# Reshaping a helical minibinder against an AraC/XylS-type domain

The target is an HTH araC/xylS-type domain-containing protein from Niastella, and the sequence used may be only one domain of it. Such domains typically bind DNA through helix-turn-helix motifs. All structures and binding outcomes described here are computed; none has been measured.

Target sequence: MNDIQFSREDVQLFHAIRGKVEKEFKEKLPYTSLVRTFCVNDHELRHGFVHFFGQTIRDYQEELRMQYACELMQANPGMSMQEVAFEAGYNERSTFYRAFSRLRRMTPGEWKRRNIKSK

Starting binder, 93 residues: MSPKLRSTKEAVLGQLEALRRLVEGAPSLTGAQREETIAFLAEQAENAREARTLGEVKDALEDGRMKVRLAAPELEPAVDALYRRFLEDQARQ

In silico complex, binder last:
């Protein structure tokens, strides 16, 4: 079966779900909260989001956090990596470093050195 | 400098040197990849020596660990084992 049928209401629904993730990416976003808020079940939530956007909700959230981390480093070159991680929604330095390195394919420190003037 | 900052610097410098030795022995790396990774580890060692806070010292370690994992993924078990030892030592302080 090559096709999954989605209605116009489904398109609007999943864009609203993505909008919530974009607004709240720094916070814990439990799937139970999304399920309740948007009146979907867990299976519909997970499958629909991947269908429309090509990635999981969690992966999208991490990408938003990494984009924000990069913005913080550019705007605040003196901010420590622990502070950057905290502001981007991570409670632990190591979790931030693992996610950043996976998604950007370089370490946060390497990225900063390559992308931000030292003076 | 506080005794805790000093002991943490010593632990991190030891970790960075162990990571350097892993990279020198990694057959998967080209000469250029090896040189780049070792140079980056040396930068982190200098950052750790110059650090004024525990956070800055730990940032240097995290940068070094992740650089090695990116450059030579087959070293991940060894990198993780070194890190577990660091965490155990930190928990005892």
């Amino acid at each position: 079966m090559n096709d999954i049928q989605f209605s116009r209401e489904d398109v609007q629904l999943f864009h609203a779900i993505r909008g919530k993730v974009e607004k709240e990416f720094k916070e814990k976003l439990p799937y139970t909260s999304l399920v309740r808020t948007f009146c979907v079940n867990d299976h519909e939530l997970r499958h629909g989001f991947v269908h429309f956007f090509g990635q999981t909700i969690r992966d999208y959230q991490e990408e938003l956090r990494m984009q924000y981390a990069c913005e913080l480093m550019q705007a605040n070159p003196g901010m420590s990596m622990q502070e950057v991680a905290f502001e981007a929604g991570y409670n632990e330095r190591s979790t931030f470093y693992r996610a950043f390195s996976r998604l950007r394919r370089m370490t946060p420190g390497e990225w900063k050195r390559r992308n931000i003037k030292s003076k | 400098m506080s005794p805790k900052l000093r002991s943490t610097k010593e632990a991190v410098l030891g970790q960075l040197e162990a990571l350097r030795r892993l990279v020198e022995g990694a057959p998967s790396l080209t000469g250029a990849q090896r040189e780049e990774t070792i140079a980056f580890l040396a930068e982190q060692a200098e950052n750790a020596r110059e650090a004024r806070t525990l956070g800055e010292v730990k940032d240097a370690l995290e940068d070094g660990r992740m650089k090695v994992r990116l450059a030579a993924p087959e070293l991940e078990p060894a990198v993780d084992a070194l890190y577990r030892r660091f965490l155990e030592d930190q928990a005892r302080q």

The binder lies against target helices and a loop rich in arginine (R93, R98, R105, R113), with one acid, E110, among them. Binder helix 3 supplies most of the contacts. D59 pairs with R93, E62 lies along R93, S94 and Y97, D63 hydrogen-bonds to Y97, T107 and the backbone of G109, M66 covers Y97, K67 pairs with E110, and L70 rests on S101, R105 and M106. From helix 2, F40 leans on E110 and E43 pairs with R113, while E36 sits near E110, acid beside acid.

## Trial 1: D63L

The change replaces the helix 3 acid that hydrogen-bonds to the target's Y97, T107 and G109 backbone. It is predicted to diminish binding severely, and the model no longer places the binder with confidence. Leucine cannot form those hydrogen bonds, which probably explains much of the loss. The starting design remains the parent.

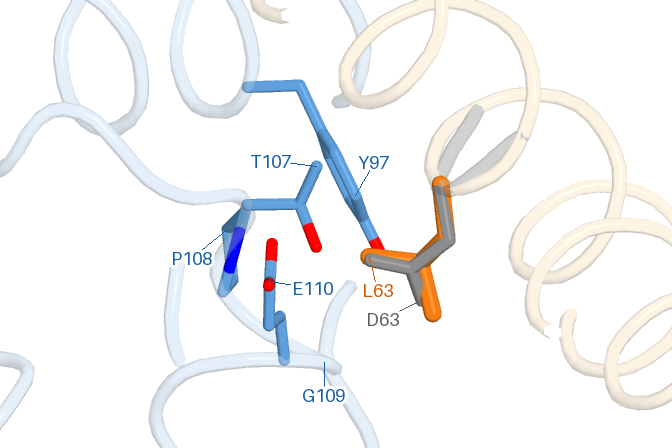
Close-up of D63L laid onto the earlier pose, near target Y97, T107 and G109; old side chain gray, new one orange, target residues blue. These views use one predicted model apiece and draw its polar contacts as dashes; the text counts only contacts that most of the models share.

## Trial 2: F40M, L70V

Two nonpolar residues change: F40 on helix 2, against E110, and L70 on helix 3, against S101, R105 and M106. Predicted affinity is far lower, with no dependable placement. Valine is shorter than leucine and may fill its site poorly, but the trial cannot separate the two changes. The parent stands.

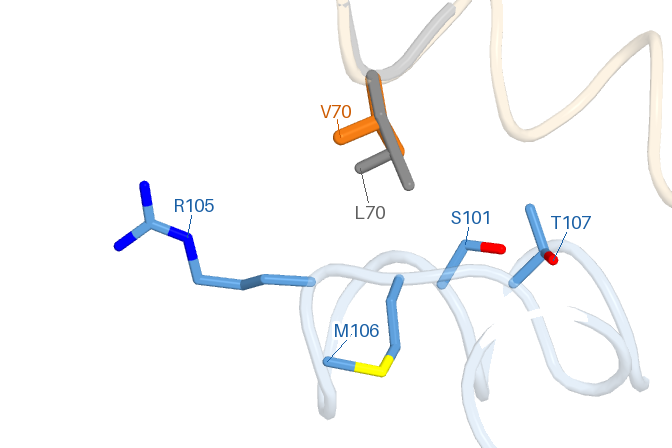
Close-up of L70V laid onto the earlier pose, near target S101, R105 and M106.

## Trial 3: F40Y, V79A

F40 again starts out resting on E110; V79, on helix 4, has no steady target contact. Together the changes are predicted to strengthen binding clearly, and both are carried into the new parent. Y40 hydrogen-bonds to T107 and the backbone of E110, and also touches R113. The added hydroxyl is a likely source of the gain, though V79A came with it.

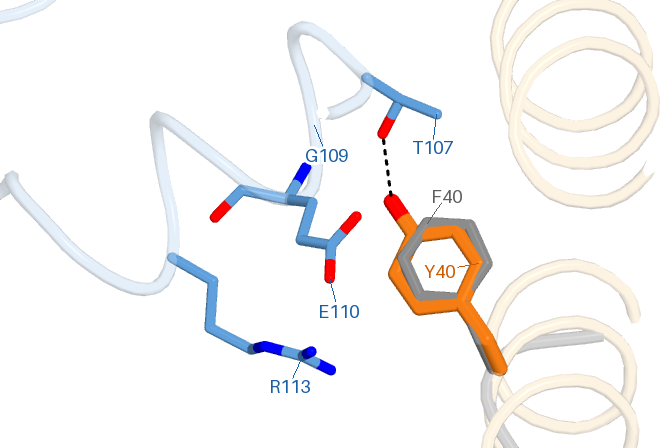
Close-up of F40Y, near target T107, E110 and R113.

## Trial 4: E43S, D59N, E62Q

E43 pairs with R113. D59 pairs with R93 and meets M81, including its backbone, while E62 lies along R93, S94 and Y97. Changing all three is predicted to weaken binding drastically, and the pose becomes unreliable. E43S and D59N each remove an acid facing an arginine, a plausible cost, but the shares cannot be divided. The trial 3 design stays as parent.

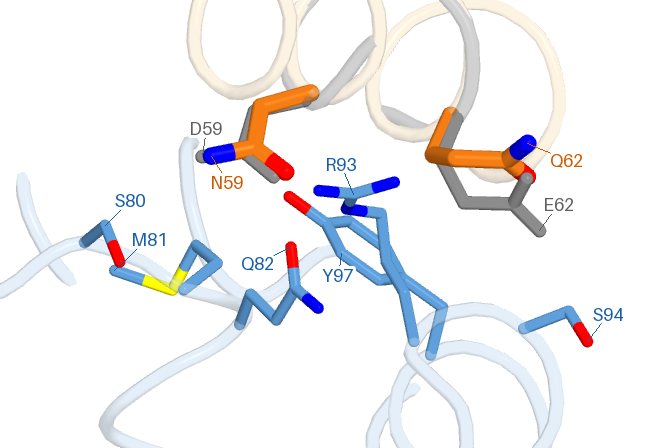
Close-up of D59N and E62Q laid onto the earlier pose, near target M81, R93, S94 and Y97.

## Trial 5: E36N, L70Y, E76L

E36 sits near the like-charged E110, L70 covers S101, R105 and M106, and E76, on helix 4, pairs with R98. The combination is predicted to diminish binding greatly, again without a trustworthy pose. Losing E76's charge opposite R98 may contribute; no variant here isolates it. The parent is kept.

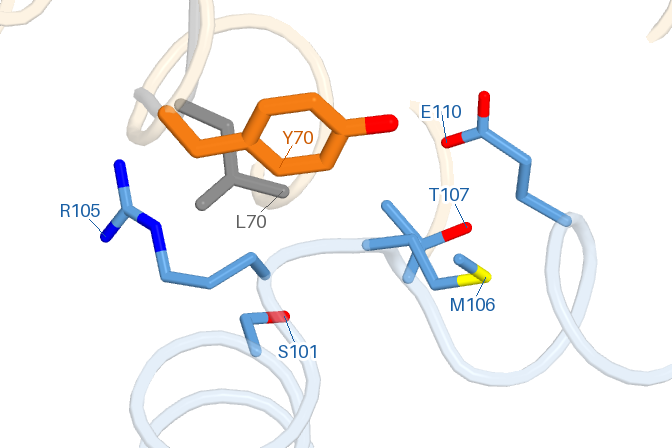
Close-up of L70Y laid onto the earlier pose, near target S101, R105 and M106.

## Trial 6: E36I, K58R, E62V

E36 is close to E110, K58 on helix 3 only grazes R93, and E62 contacts R93, S94 and Y97. With all three changed, predicted affinity falls steeply and the placement is lost. Valine is shorter than glutamate and has no polar end to offer S94, which may matter, but the cause remains shared. Nothing is carried forward.

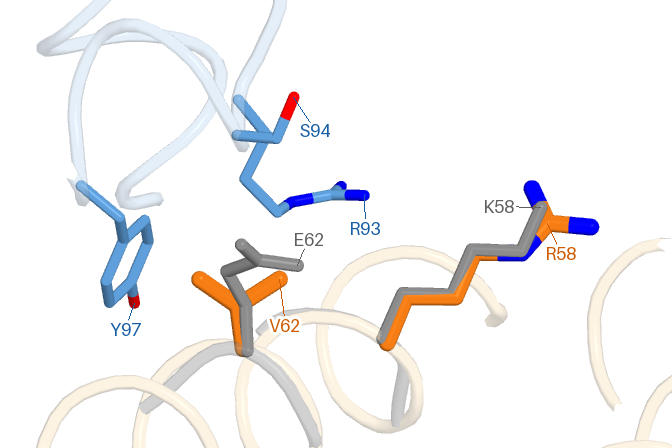
Close-up of E62V and K58R laid onto the earlier pose, near target R93, S94 and Y97.

## Trial 7: M66F

In the parent, M66 sits mid-helix 3 against the target's Y97. This single change is predicted to boost binding plainly, and F66 joins the parent. The new ring touches both Y97 and R98, while neighboring E62 exchanges its looser contact with S94 for a hydrogen bond. An aromatic side chain probably suits a surface made of tyrosine and arginine.

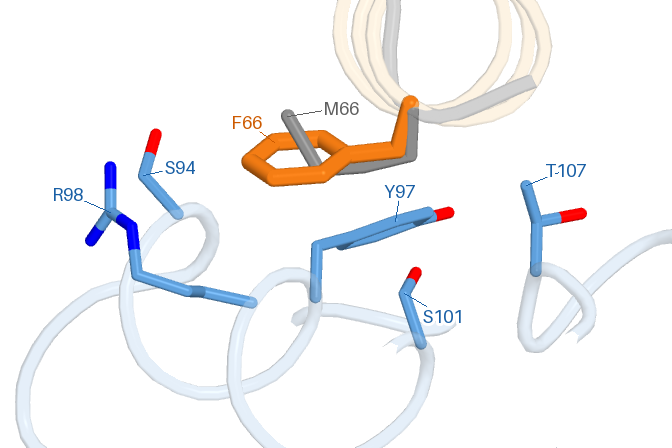
Close-up of M66F, near target Y97 and R98.

## Trial 8: D59A, K67Q, L70Y

D59 pairs with R93 and contacts M81, K67 pairs with E110, and L70 covers S101, R105 and M106. Replacing all three is predicted to weaken binding very strongly, leaving no credible pose. Two charged partners disappear at once, a likely part of the damage, though L70Y may share it. The trial 7 design remains the parent.

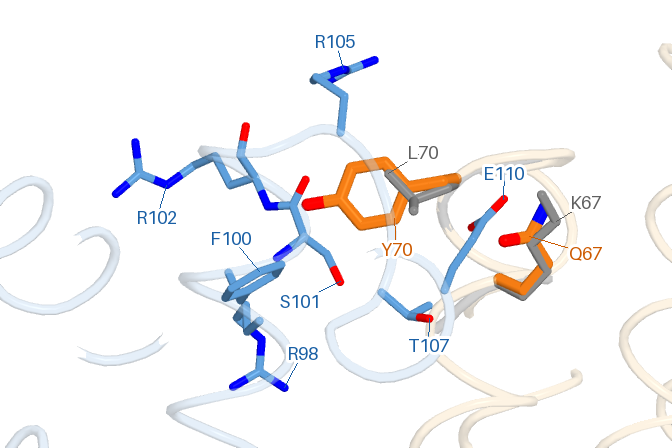
Close-up of L70Y and K67Q laid onto the earlier pose, near target S101, R105 and E110.

## Trial 9: Y40F

This change alone undoes the earlier tyrosine, which hydrogen-bonds to T107 and the E110 backbone and touches E110 and R113. Predicted affinity drops sharply, and the pose is no longer confident. The missing hydroxyl is the natural suspect. Phenylalanine was tolerated at this position in the starting design, so the size of the effect may depend on the surrounding sequence. Y40 stays in the parent.

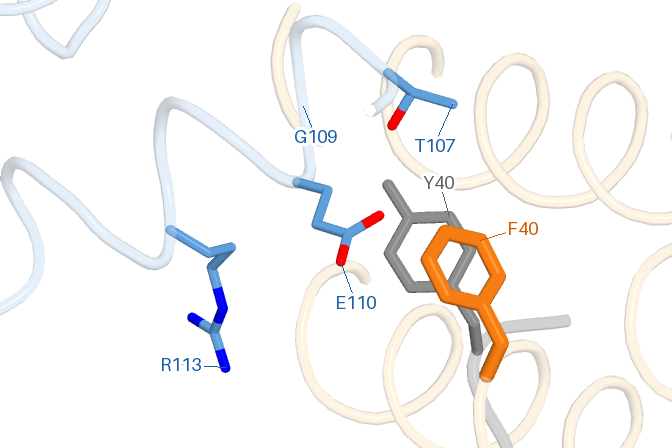
Close-up of Y40F, near target T107, E110 and R113.

## Trial 10: K58L, E62Q

K58 lies against R93; E62 touches R93 and Y97 and hydrogen-bonds to S94. The pair is predicted to leave binding essentially unchanged, so the parent is retained. L58 still covers R93, and Q62 still reaches R93, S94 and Y97, though without the hydrogen bond. Y40 loses its contact with R113. Similar coverage probably accounts for the similar result.

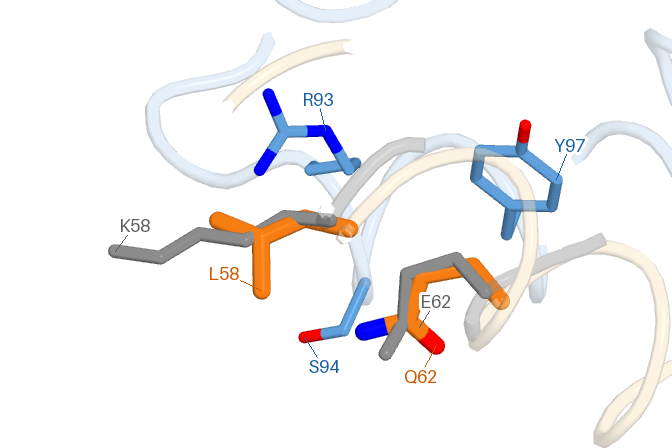
Close-up of E62Q and K58L, near target R93, S94 and Y97.

## Trial 11: G55A, K58R

G55, near the start of helix 3, lightly meets Q82 and R93, and K58 rests on R93. The two changes are predicted to diminish binding heavily, with no reliable pose. Alanine's extra bulk might crowd this spot, but the contacts do not explain so large a loss. The parent is unchanged.

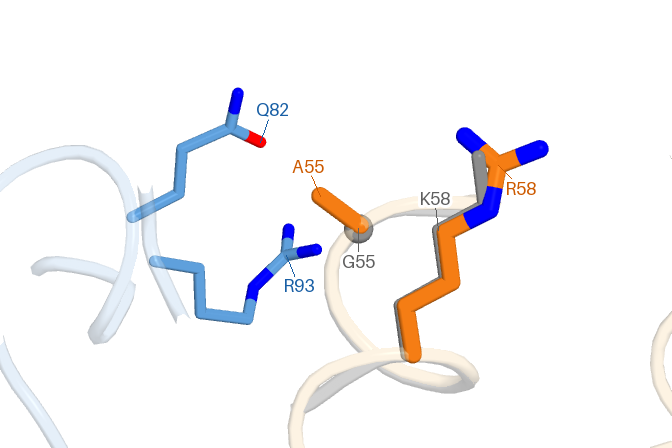
Close-up of G55A and K58R laid onto the earlier pose, near target Q82 and R93.

## Trial 12: R69E, L70I

R69, on helix 3, sits near R98 with the same charge; L70 touches S101, R105 and M106. Predicted affinity is about level with the parent, which is therefore kept. E69 now pairs with R98, but I70 no longer touches R105. One plausible reading is that a gain and a loss cancel.

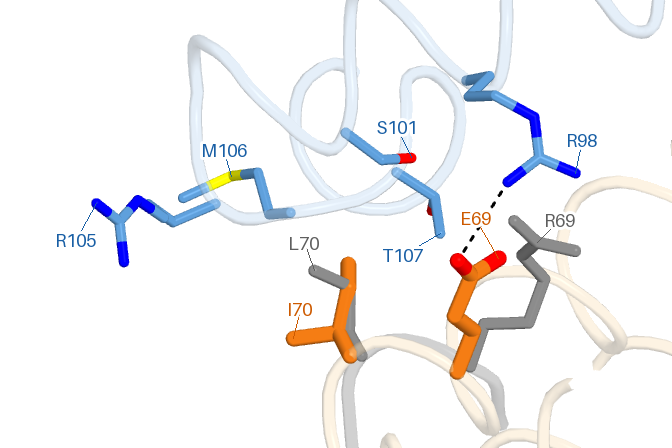
Close-up of L70I and R69E, near target R98, S101, R105 and M106.

## Trial 13: K67R, R69F, L70F

K67 pairs with E110, R69 is near R98, and L70 covers S101, R105 and M106. The three changes are predicted to weaken binding clearly, though a pose survives. R67 keeps its charge pair, F69 scarcely meets R98, and F70 retains only R105. D63 also loses its hydrogen bond to Y97. The larger ring at position 70 may fit less well, but the loss belongs to the set. The parent holds.

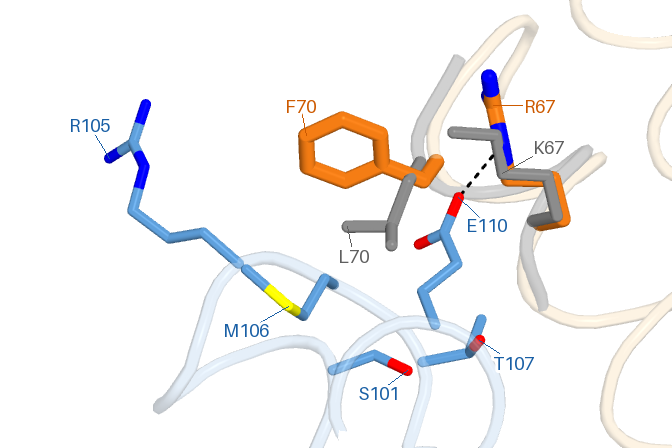
Close-up of L70F and K67R, near target S101, R105, M106 and E110.

## Trial 14: F66Y, K67R

F66 lies against Y97 and R98, and K67 pairs with E110. Together these changes are predicted to diminish binding dramatically, and confidence in the pose disappears. Since K67R preserves the positive charge, the hydroxyl added at position 66 may be the less welcome feature; the contacts do not settle it. F66 and K67 remain.

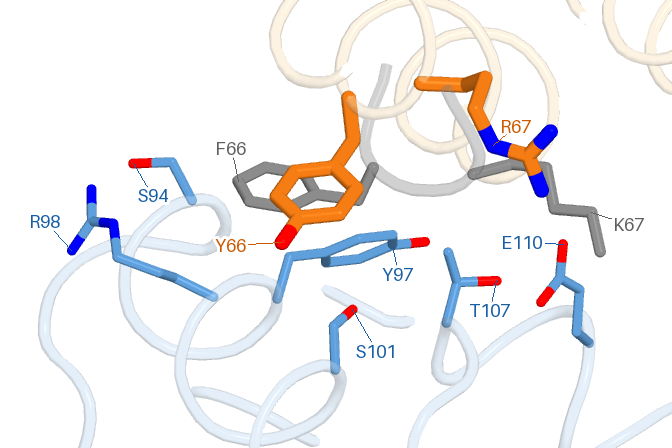
Close-up of F66Y and K67R, near target Y97, R98 and E110.

## Trial 15: E62H, K67H, L70Q

E62 contacts R93, S94 and Y97, K67 pairs with E110, and L70 covers S101, R105 and M106. Predicted affinity is far lower, without a dependable pose. Histidine is mostly uncharged at neutral pH, so K67H probably weakens the pairing with E110, one possible cause among three. The trial 7 design is still the parent.

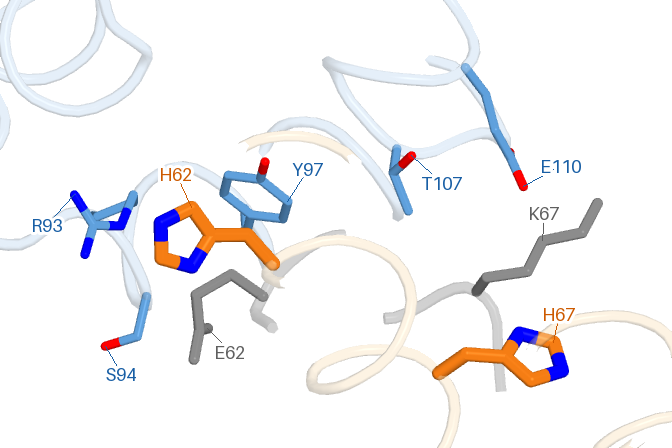
Close-up of E62H and K67H, near target R93, S94, Y97 and E110.

## Trial 16: E62Q, D63E, R69I

E62 touches R93, S94 and Y97, D63 hydrogen-bonds to Y97, T107 and the G109 backbone, and R69 sits near R98. The set is predicted to boost binding plainly, and all three changes enter the new parent. E63 keeps every contact of D63, Q62 still covers its three residues, R65 hydrogen-bonds to S94, and F66 reaches S101. Y40 and D59 each give up a backbone hydrogen bond. Removing R69's positive charge near R98 may help, but no variant isolates it.

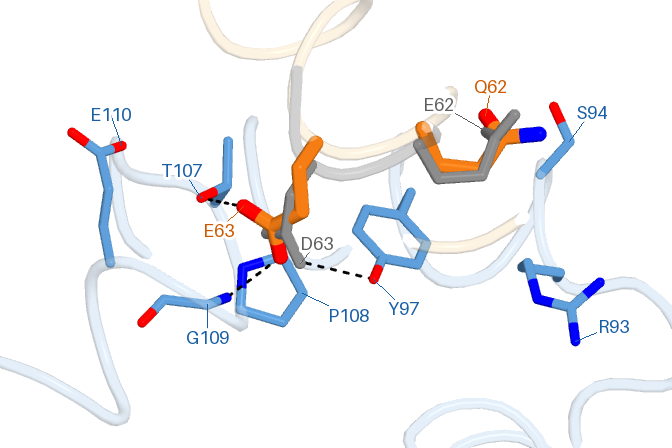
Close-up of D63E and E62Q, near target R93, S94, Y97, T107 and G109.

## Trial 17: E63Y, Y83A

E63 holds the hydrogen bonds to Y97, T107 and the G109 backbone; Y83, on helix 4, rests on S94. Changing both is predicted to weaken binding severely, and the pose is lost. Tyrosine is bulkier and lacks the acid group, a probable handicap, though Y83A may add to it. The trial 16 design remains the parent.

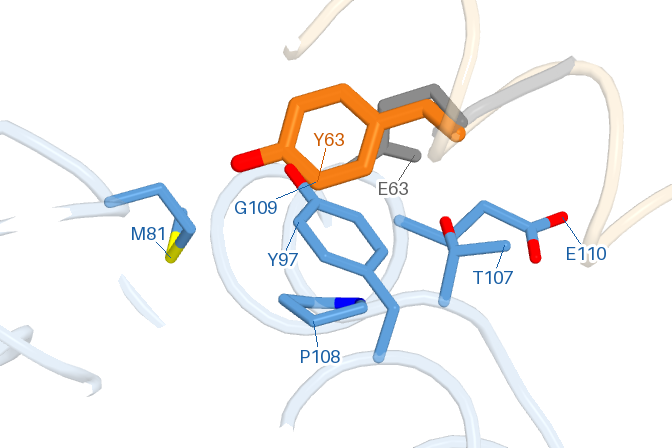
Close-up of E63Y laid onto the earlier pose, near target Y97, T107 and G109.

## Trial 18: E36Q

E36, on helix 2, sits near E110 with the same charge. Changed alone, it is predicted to make almost no difference to binding, and the parent keeps E36. Q36 has no steady target contact. The like charge is probably too weakly felt here for its removal to matter.

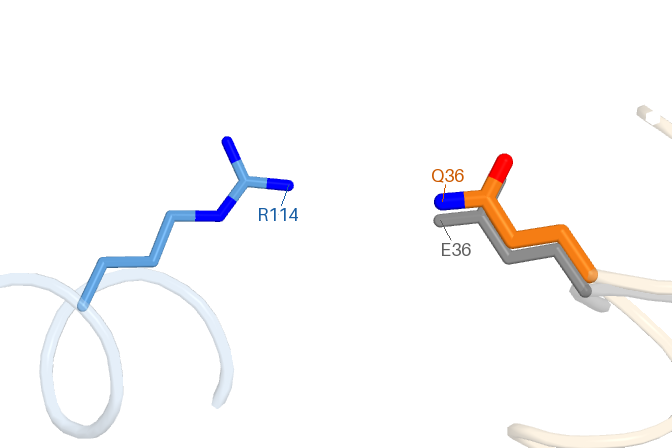
Close-up of E36Q, near target R114.

## Trial 19: E63Q, Y83T

E63 makes its three hydrogen bonds, and Y83 covers S94. This pair is predicted to diminish binding clearly, so neither change is kept. Q63 still bonds to T107 and the G109 backbone but not to Y97, while T83 has no steady contact. R65 loses S94, and helix 4's D80 loses its charge pair with R98. The smaller T83 may cover the target less well, but the two effects cannot be separated.

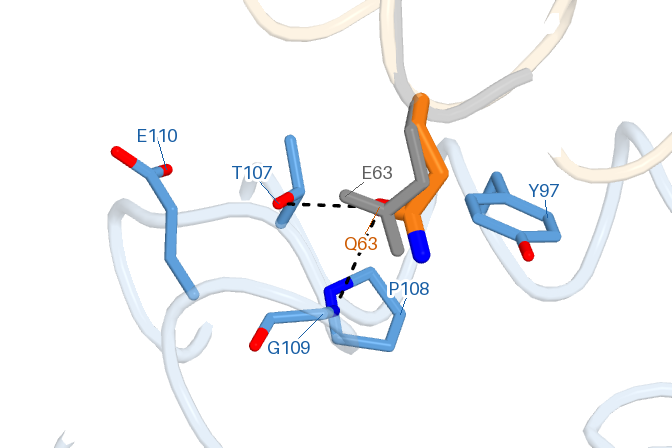
Close-up of E63Q, near target Y97, T107 and G109.

## The resulting design

The best design is that of trial 16, carrying F40Y, V79A, M66F, E62Q, D63E and R69I. Its predicted affinity is far higher than that of the starting binder.

Final binder: MSPKLRSTKEAVLGQLEALRRLVEGAPSLTGAQREETIAYLAEQAENAREARTLGEVKDALQEGRFKVILAAPELEPAADALYRRFLEDQARQ

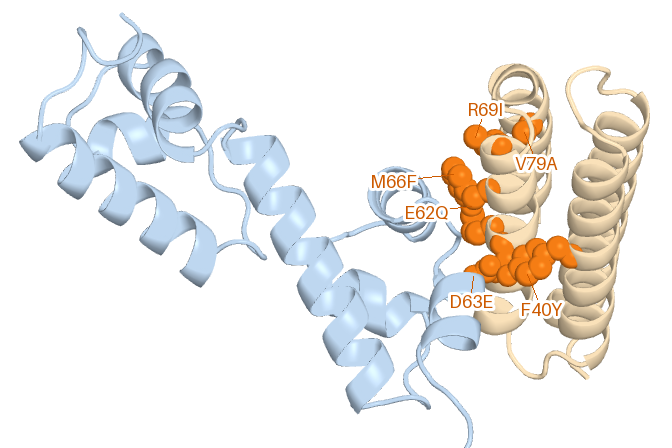
The whole final complex, target pale blue and binder pale orange, with side chains that differ from the start as orange spheres.

## What this target wants from a binder

The predictions favor a helix 3 that meets Y97 and its surroundings with matched chemistry. Position 63 favors an acid, D or E, bonding to Y97, T107 and the G109 backbone; leucine fails alone, and tyrosine and glutamine fare worse in company. Position 66 favors phenylalanine over methionine, with tyrosine doubtful. Position 40 favors tyrosine, most clearly once F66 is present.

Around these, charge should oppose charge. Acids at 43 and 59 face R113 and R93, and lysine at 67 faces E110; every trial that replaces one of them is predicted to bind less well, always alongside other changes. Position 70 favors leucine, perhaps isoleucine; shorter, aromatic or polar substitutes all appear in weakened combinations. Position 62 accepts glutamate or glutamine, while valine and histidine occur only in failures.

Some positions look more forgiving: E36Q changes little, and K58L is tolerated beside E62Q. At 69, isoleucine accompanies a gain, but its own share is unknown. The main things to avoid are losing the acid at 63, stripping charges that face opposite charges, and altering several central helix 3 contacts at once.